Nanobody edits against a BON domain-containing protein

A phenylalanine at the very end of the chain is the most distinctive residue of this site on the target, a BON domain-containing protein from Actinomycetes. The starting nanobody surrounds its ring, while the binder's CDR3 loop pairs with a target strand and reaches a nearby helix. All structures here are computed, so every effect on binding is a prediction rather than a measurement.

Target sequence: MPEATYQVRVSGVIPDELLAELHDLTVSVEPPETVLHGSLPDQSAVVGLISRIHGLGLRLIEVRRLPAPEGPGGF

Starting nanobody, the first lead: QLQLVESGGGLVQAGGSMRLSCAASGFTANMKVGWHRQAPGKQRELVAKIRLVSTYYDDSVKGRFTISRDNTKNTVYLQMNSLKVEDTAVYYCAAKEHLYGVSIIYWGQGTQVTVSS

Computed backbone of the complex, before any changes:
């Protein structure tokens, strides 16, 4: 599976223990939701992130695969 | 968790002026703060940002918009002069910090700015 850019949207606040695991991702806080976005190396990494979110009791709202890397332009 | 609340939006005639405010629960000194906007059917775009004394403006707003920061009030302002119909958008305040090697961006809910001819 090729590396790709993902957006993972969850309800509420990401706890610090998960934040510390999100190297090389950008976290956008959009109350009452949080969006994790950036490149993930393969599908196993995506499933792992989803499983970690679930294991922490966070409510997953959306997982999107994006056609190209995204970030706020110049921000 | 940092919370941002925008205010000051509304309806204004072309050529007019408007000041947006972004009140925060607390800004850190090195936090980058910016204003973005999103017009209907378009992607959200950076309008202006400020970090310490450094500022940036999109070419479409240079000379017309001024971003400023009042650390005593935990508030960032966007002064918008010589407004044009194409400035119509929802304006979002954002603040960025790095924590645990992670880039974290906090977004406000947005305030509507409508410029009529």
């Amino acid at each position: 599976m090729p590396e790709a850019t993902y957006q993972v949207r969850v309800s509420g606040v990401i706890p610090d223990e998960l934040l510390a695991e999100l190297h090389d991702l950008t976290v956008s806080v959009e109350p009452p939701e949080t969006v994790l976005h950036g490149s993930l190396p393969d599908q196993s990494a995506v499933v792992g992130l989803i499983s970690r979110i679930h294991g922490l009791g966070l409510r997953l709202i959306e997982v999107r695969r994006l056609p190209a890397p995204e970030g706020p332009g110049g921000f | 968790q940092l919370q941002l609340v925008e205010s000051g939006g509304g309806l204004v005639q072309a050529g007019g002026s408007m000041r947006l405010s972004c009140a925060a629960s607390g800004f850190t000194a090195n936090m980058k703060v910016g204003w973005h906007r999103q017009a209907p059917g378009k992607q959200r775009e950076l309008v202006a940002k400020i970090r310490l004394v450094s500022t940036y403006y999109d070419d479409s707003v240079k000379g017309r918009f001024t971003i400023s920061r009042d650390n005593t009030k935990n508030t960032v302002y966007l002064q918008m002069n010589s407004l044009k119909v194409e400035d119509t958008a929802v304006y979002y305040c954002a603040a960025k910090e790095h924590l645990y090697g992670v880039s974290i961006i906090y977004w406000g809910q947005g305030t509507q700015v409508t410029v009529s001819s």

Residues are numbered sequentially along each chain, without an antibody numbering scheme.

1. The p.Tyr100Ile design is predicted to bind far worse than the starting nanobody. Binder Tyr100, in CDR3, hydrogen-bonds to target Asp16 and lies against Asp16, Leu19 and Ala20. Isoleucine lacks the ring and hydroxyl that may hold this loop against the helix, but the variant cannot be placed reliably.

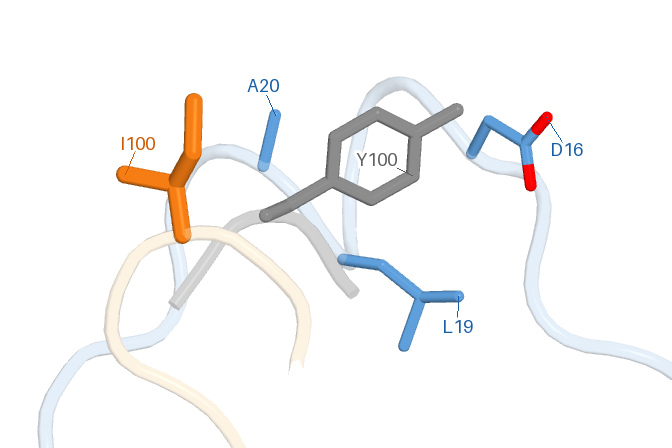
The p.Tyr100Ile edit with target Asp16, Leu19 and Ala20, showing the old side chain in gray, the new in orange and target residues in blue. Dashes in these pictures mark polar contacts in a single prediction; a bond that most other predictions lack is treated as absent in the text.

2. With p.Ser103Pro, predicted binding is much weaker. Ser103 of CDR3 touches target Thr26 and pairs its backbone with Val27. No dependable pose emerges for the variant; proline has no amide hydrogen and restricts the backbone, so it probably disrupts strand pairing.

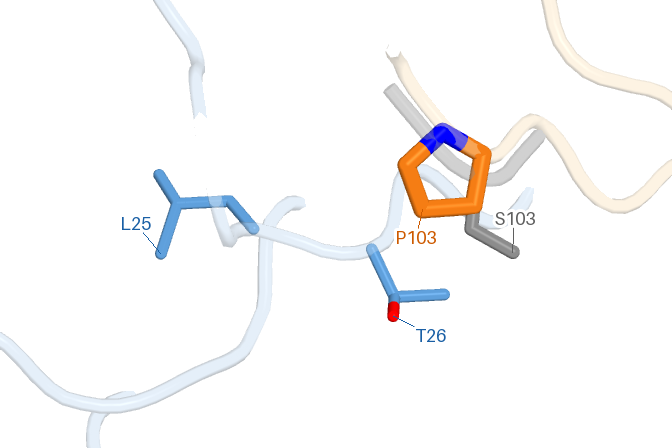
The p.Ser103Pro variant laid onto the earlier design's pose, with target Leu25 and Thr26.

3. The p.Val102Gly design comes out far behind in the prediction. CDR3 Val102 rests against target Leu19 and Leu22. Glycine removes this hydrophobic cover and may loosen the loop, although the resulting binding mode is uncertain.

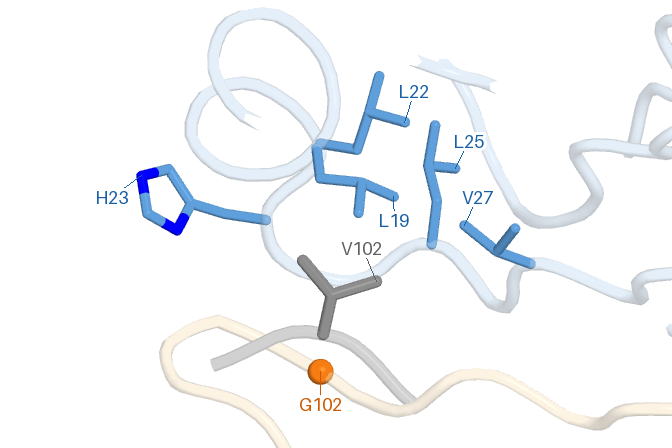
The p.Val102Gly variant laid onto the earlier design's pose, with target Leu19, Leu22, His23, Leu25 and Val27.

4. The combination p.Lys32Ile/p.Val33Ile/p.Ser103Thr/p.Ile104Leu is predicted to be neutral and is not kept. In CDR1, residue 32 still contacts target Phe75, and residue 33 only grazes it. In CDR3, Thr103 preserves the contact with target Thr26 and the backbone bond to Val27, while Leu104 meets Leu19 and Val27 as isoleucine does. Unchanged contacts fit the outcome, though individual effects could cancel.

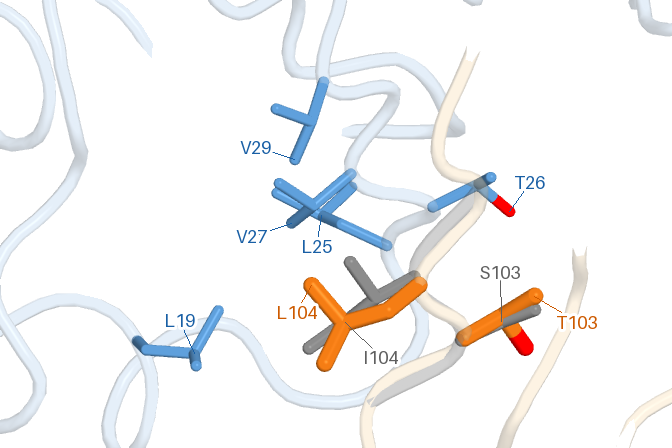
The p.Ser103Thr/p.Ile104Leu edits with target Leu19, Leu25, Thr26, Val27 and Val29.

5. The p.Tyr100Phe edit is expected to hurt greatly. Phenylalanine retains a ring but cannot hydrogen-bond to target Asp16, and the complex is no longer modelled with confidence. Together with design 1, this suggests that hydrophobic bulk at binder position 100 is not enough to anchor the starting loop.

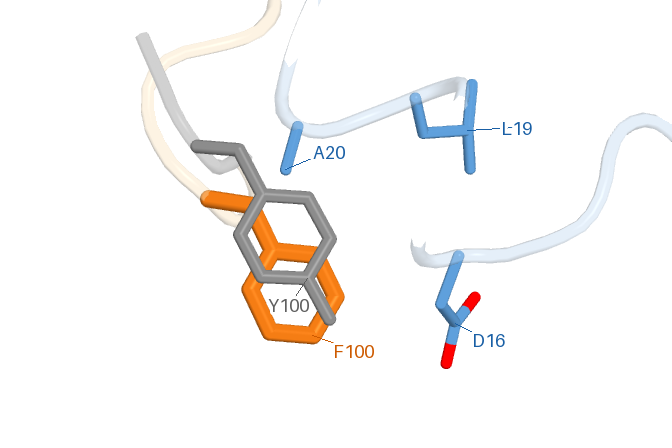
The p.Tyr100Phe edit with target Asp16, Leu19 and Ala20.

6. The combination p.Lys32Ile/p.Tyr100Gly/p.Gly101Thr/p.Ile104Leu is predicted to bind better and becomes the current lead. Gly100 gives up tyrosine's helix contacts. Binder residue 101, previously without a steady partner, now nestles against target Asp24, pairing backbones with it and further hydrogen-bonding to its main chain. Binder Ser103 gains a backbone bond to target Leu25. Ile32 stays on target Phe75, and Leu104 keeps target Val27 but loses Leu19. Longer strand pairing plausibly compensates for the missing tyrosine, though no single edit can be credited.

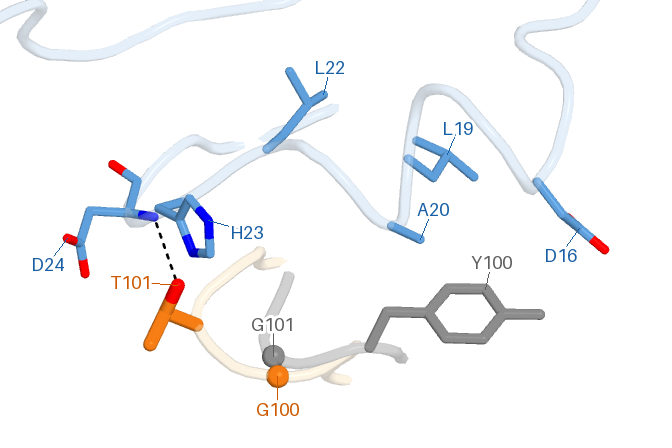
The p.Tyr100Gly/p.Gly101Thr edits with target Asp16, Leu19, Ala20, Leu22, His23 and Asp24.

7. Predicted binding is weaker with p.Thr101Lys than for the current lead. Lysine maintains backbone pairing with target Asp24 and reaches His23, but loses threonine's packing and additional hydrogen bond at Asp24. New contacts from binder Leu99 to target Asp16 and from binder Trp107 to target Ser28 do not make up the difference. A short hydroxyl-bearing side chain seems to suit this spot better than a long positive one, despite the nearby acid.

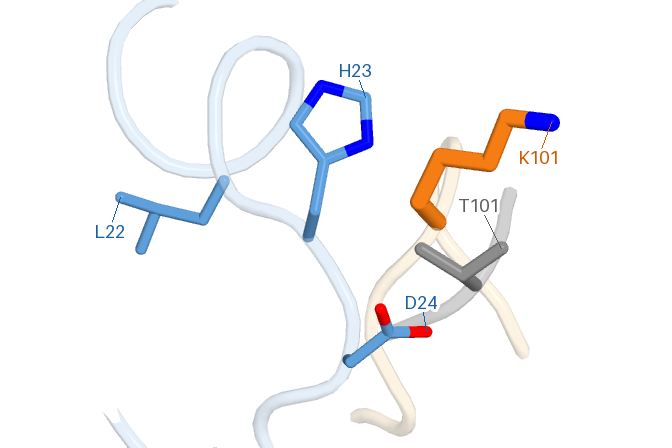
The p.Thr101Lys edit with target Leu22, His23 and Asp24.

8. The p.Tyr106Trp design comes out level in the prediction, so tyrosine stays. Either aromatic residue at this CDR3 position leans on target Val29, whose small side chain may offer little extra surface to a larger ring.

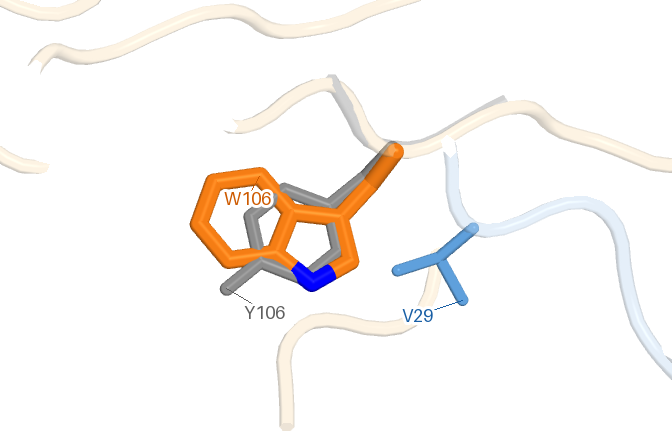
The p.Tyr106Trp edit with target Val29.

9. The p.Val102Tyr edit is predicted to be strongly deleterious. In the current lead, binder Val102 sits against target Leu22 and Val27. Tyrosine may be too bulky to fit beside the paired strands, but without a trustworthy pose this remains an inference.

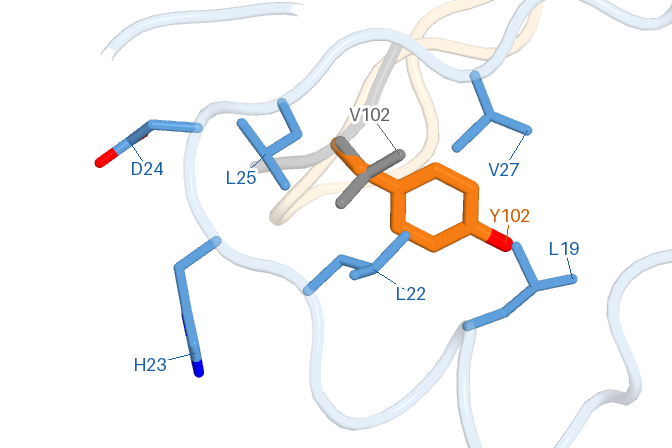
The p.Val102Tyr edit with target Leu19, Leu22, His23, Asp24, Leu25 and Val27.

10. The p.Lys96Val design is predicted to bind worse. Lys96, in CDR3, both touches target Phe75 and hydrogen-bonds to its backbone, whereas valine only touches it. Binder Leu46 also loses contact with Phe75, and binder Leu99 with target Leu19. Lysine's reach and positive charge probably suit the target's chain end.

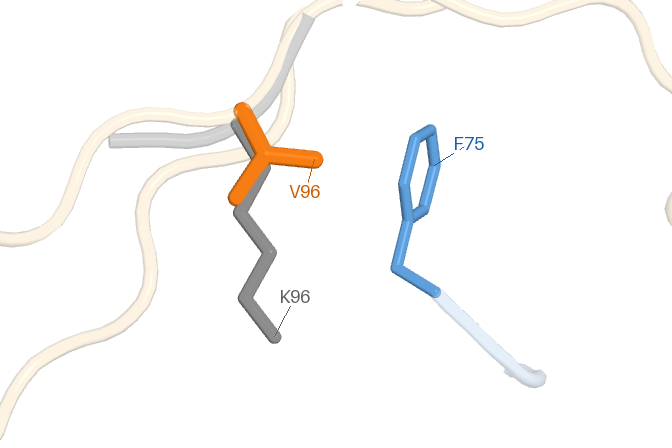
The p.Lys96Val edit with target Phe75.

11. On its own, p.Ser103Thr is expected to help, and it joins the current lead. Both residues pair with the backbone of target Leu25 and Val27 and contact Thr26, so the contacts do not explain the gain. Threonine's preference for strand conformations may contribute. The same edit is part of neutral design 4, but there it accompanies other edits in a different loop.

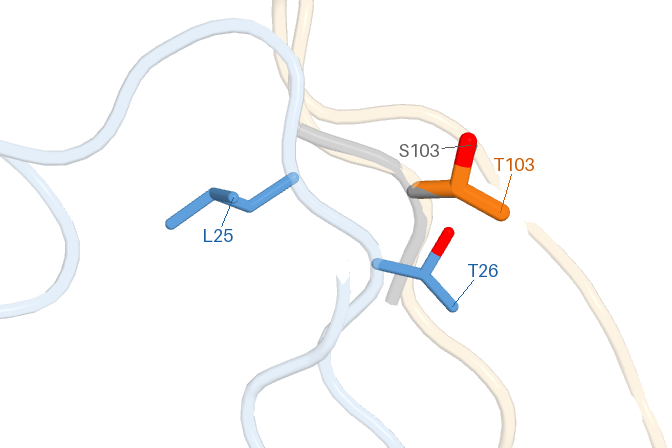
The p.Ser103Thr edit with target Leu25 and Thr26.

12. With p.Val33Ile, predicted binding is essentially unchanged, and valine is retained. Either side chain at this CDR1 position merely brushes target Phe75, so the added carbon apparently finds little to engage.

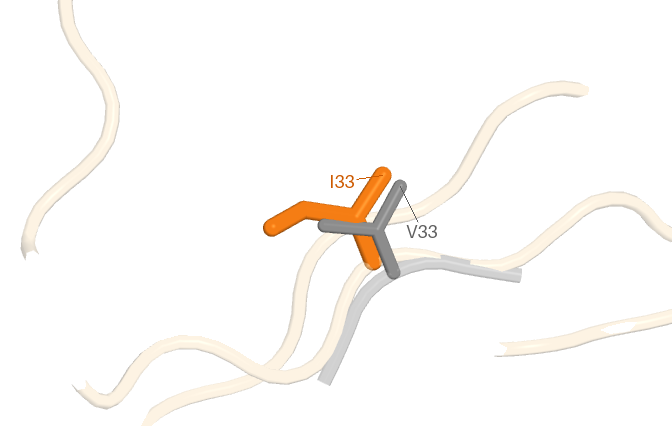
The p.Val33Ile edit, with no target residue close enough to be drawn.

13. The p.Glu97Thr edit is predicted to be neutral and is not carried forward. Neither residue at this CDR3 position contacts the target steadily. Binder Leu99 picks up target Ala20 and binder Leu104 picks up target Leu19, showing that added contacts need not improve the prediction.

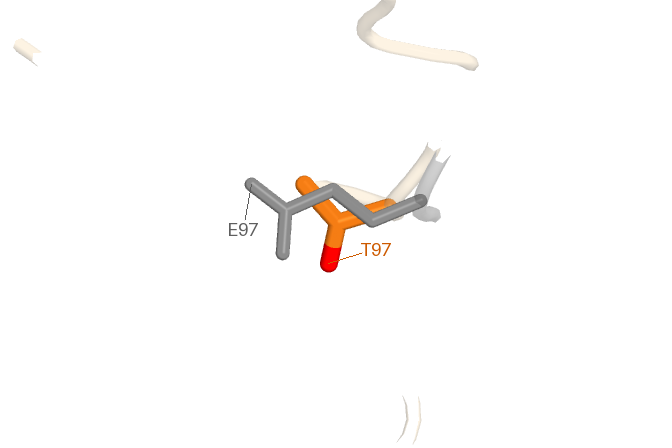
The p.Glu97Thr edit, with no target residue near enough to show.

14. The p.Val102Gly edit, now made in the current lead, again comes out far behind in the prediction. It removes the side chain that meets target Leu22 and Val27, leaving no reliable placement. With designs 3 and 9, this points to a need for a compact hydrophobic residue, even when the strand pairing is extended.

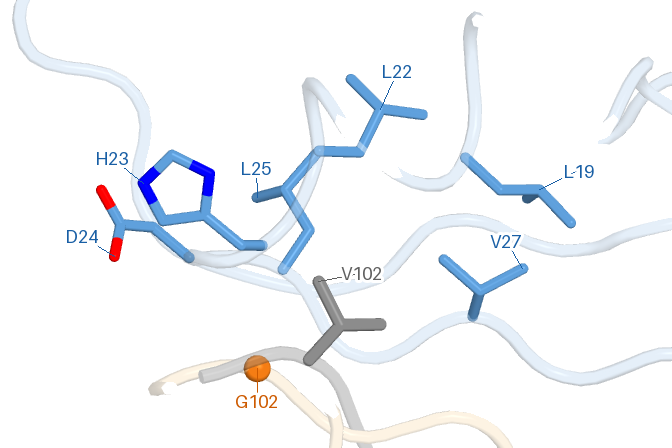
The p.Val102Gly edit with target Leu19, Leu22, His23, Asp24, Leu25 and Val27.

15. The p.Leu99Arg design comes out ahead in the prediction and becomes the current lead. CDR3 Leu99 makes only glancing contact with target Leu19, whereas arginine forms a salt bridge with Asp16 on the helix. The gain probably comes from giving this acid, once engaged by binder Tyr100, a long, oppositely charged partner.

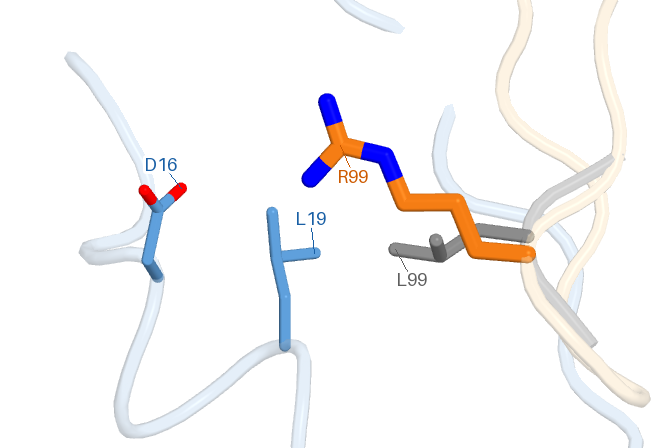
The p.Leu99Arg edit with target Asp16 and Leu19.

16. Repeated alongside Arg99, p.Val33Ile is expected to make little difference and is left out. Binder residue 33 remains at the fringe of target Phe75, consistent with a minor role at the interface.

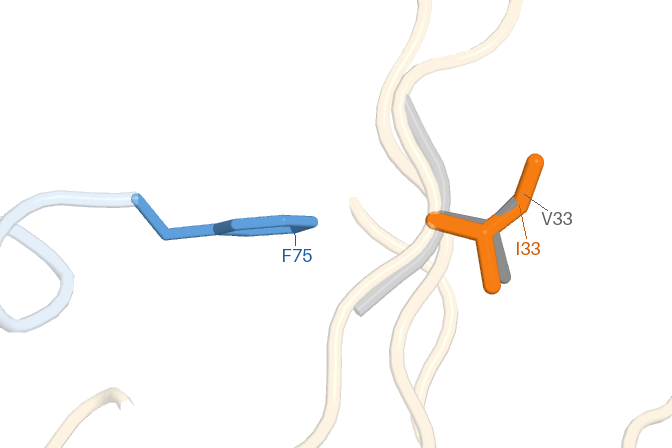
The p.Val33Ile edit with target Phe75.

17. The p.Ala94Met edit is predicted to be deleterious. Ala94, at the base of CDR3, lies against target Phe75, but methionine makes no lasting target contact. In the binder framework, His36 loses target Phe75, Leu46 loses Gly74 and Gln1 loses Val29, although Trp107 gains a hydrogen bond to Ser28. The longer side chain likely crowds the pocket for the terminal ring.

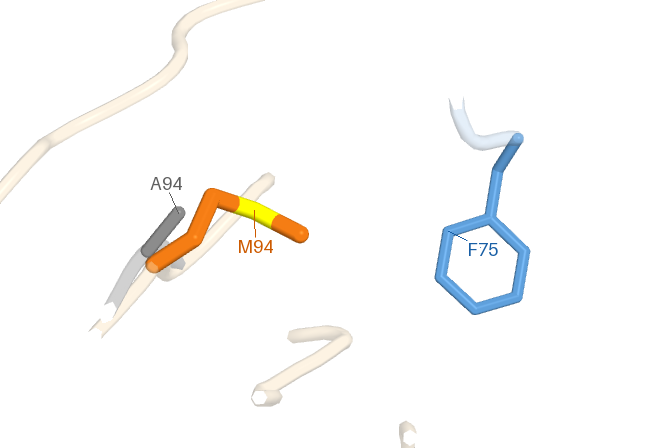
The p.Ala94Met edit with target Phe75.

The best overall is design 15, carrying p.Lys32Ile/p.Leu99Arg/p.Tyr100Gly/p.Gly101Thr/p.Ser103Thr/p.Ile104Leu. It is predicted to bind far better than the starting nanobody, with a confidently modelled interface.

Final sequence: QLQLVESGGGLVQAGGSMRLSCAASGFTANMIVGWHRQAPGKQRELVAKIRLVSTYYDDSVKGRFTISRDNTKNTVYLQMNSLKVEDTAVYYCAAKEHRGTVTLIYWGQGTQVTVSS

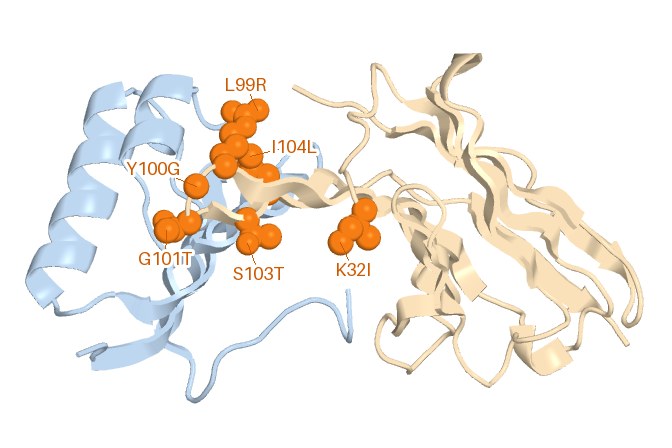
The whole final complex, with the target in pale blue, the binder in pale orange and side chains that differ from the start as orange spheres.

Against this target, the predictions favor a binder strand, through positions 101, 103, 105 and 107, that pairs with the target backbone from Asp24 to Val29. Threonine suits 101 and 103, and compact, hydrophobic valine suits 102. Nonpolar side chains at 104 and 105 and either tyrosine or tryptophan at 106 cover the adjoining surface. Target Asp16 is best served by a polar partner, supplied in the final design by binder Arg99. For target Phe75, the predictions favor a pocket lined by binder Ile32, His36, Leu46, Lys49 and Ile105, with a small residue at 94 and a lysine at 96 that reaches the terminal backbone.

The predictions argue against proline at binder position 103, glycine or tyrosine at 102, lysine at 101, valine at 96 and methionine at 94. They also disfavor a purely hydrophobic replacement for Tyr100 in the starting loop; its loss is tolerated here only as part of a combination that extends the strand pairing.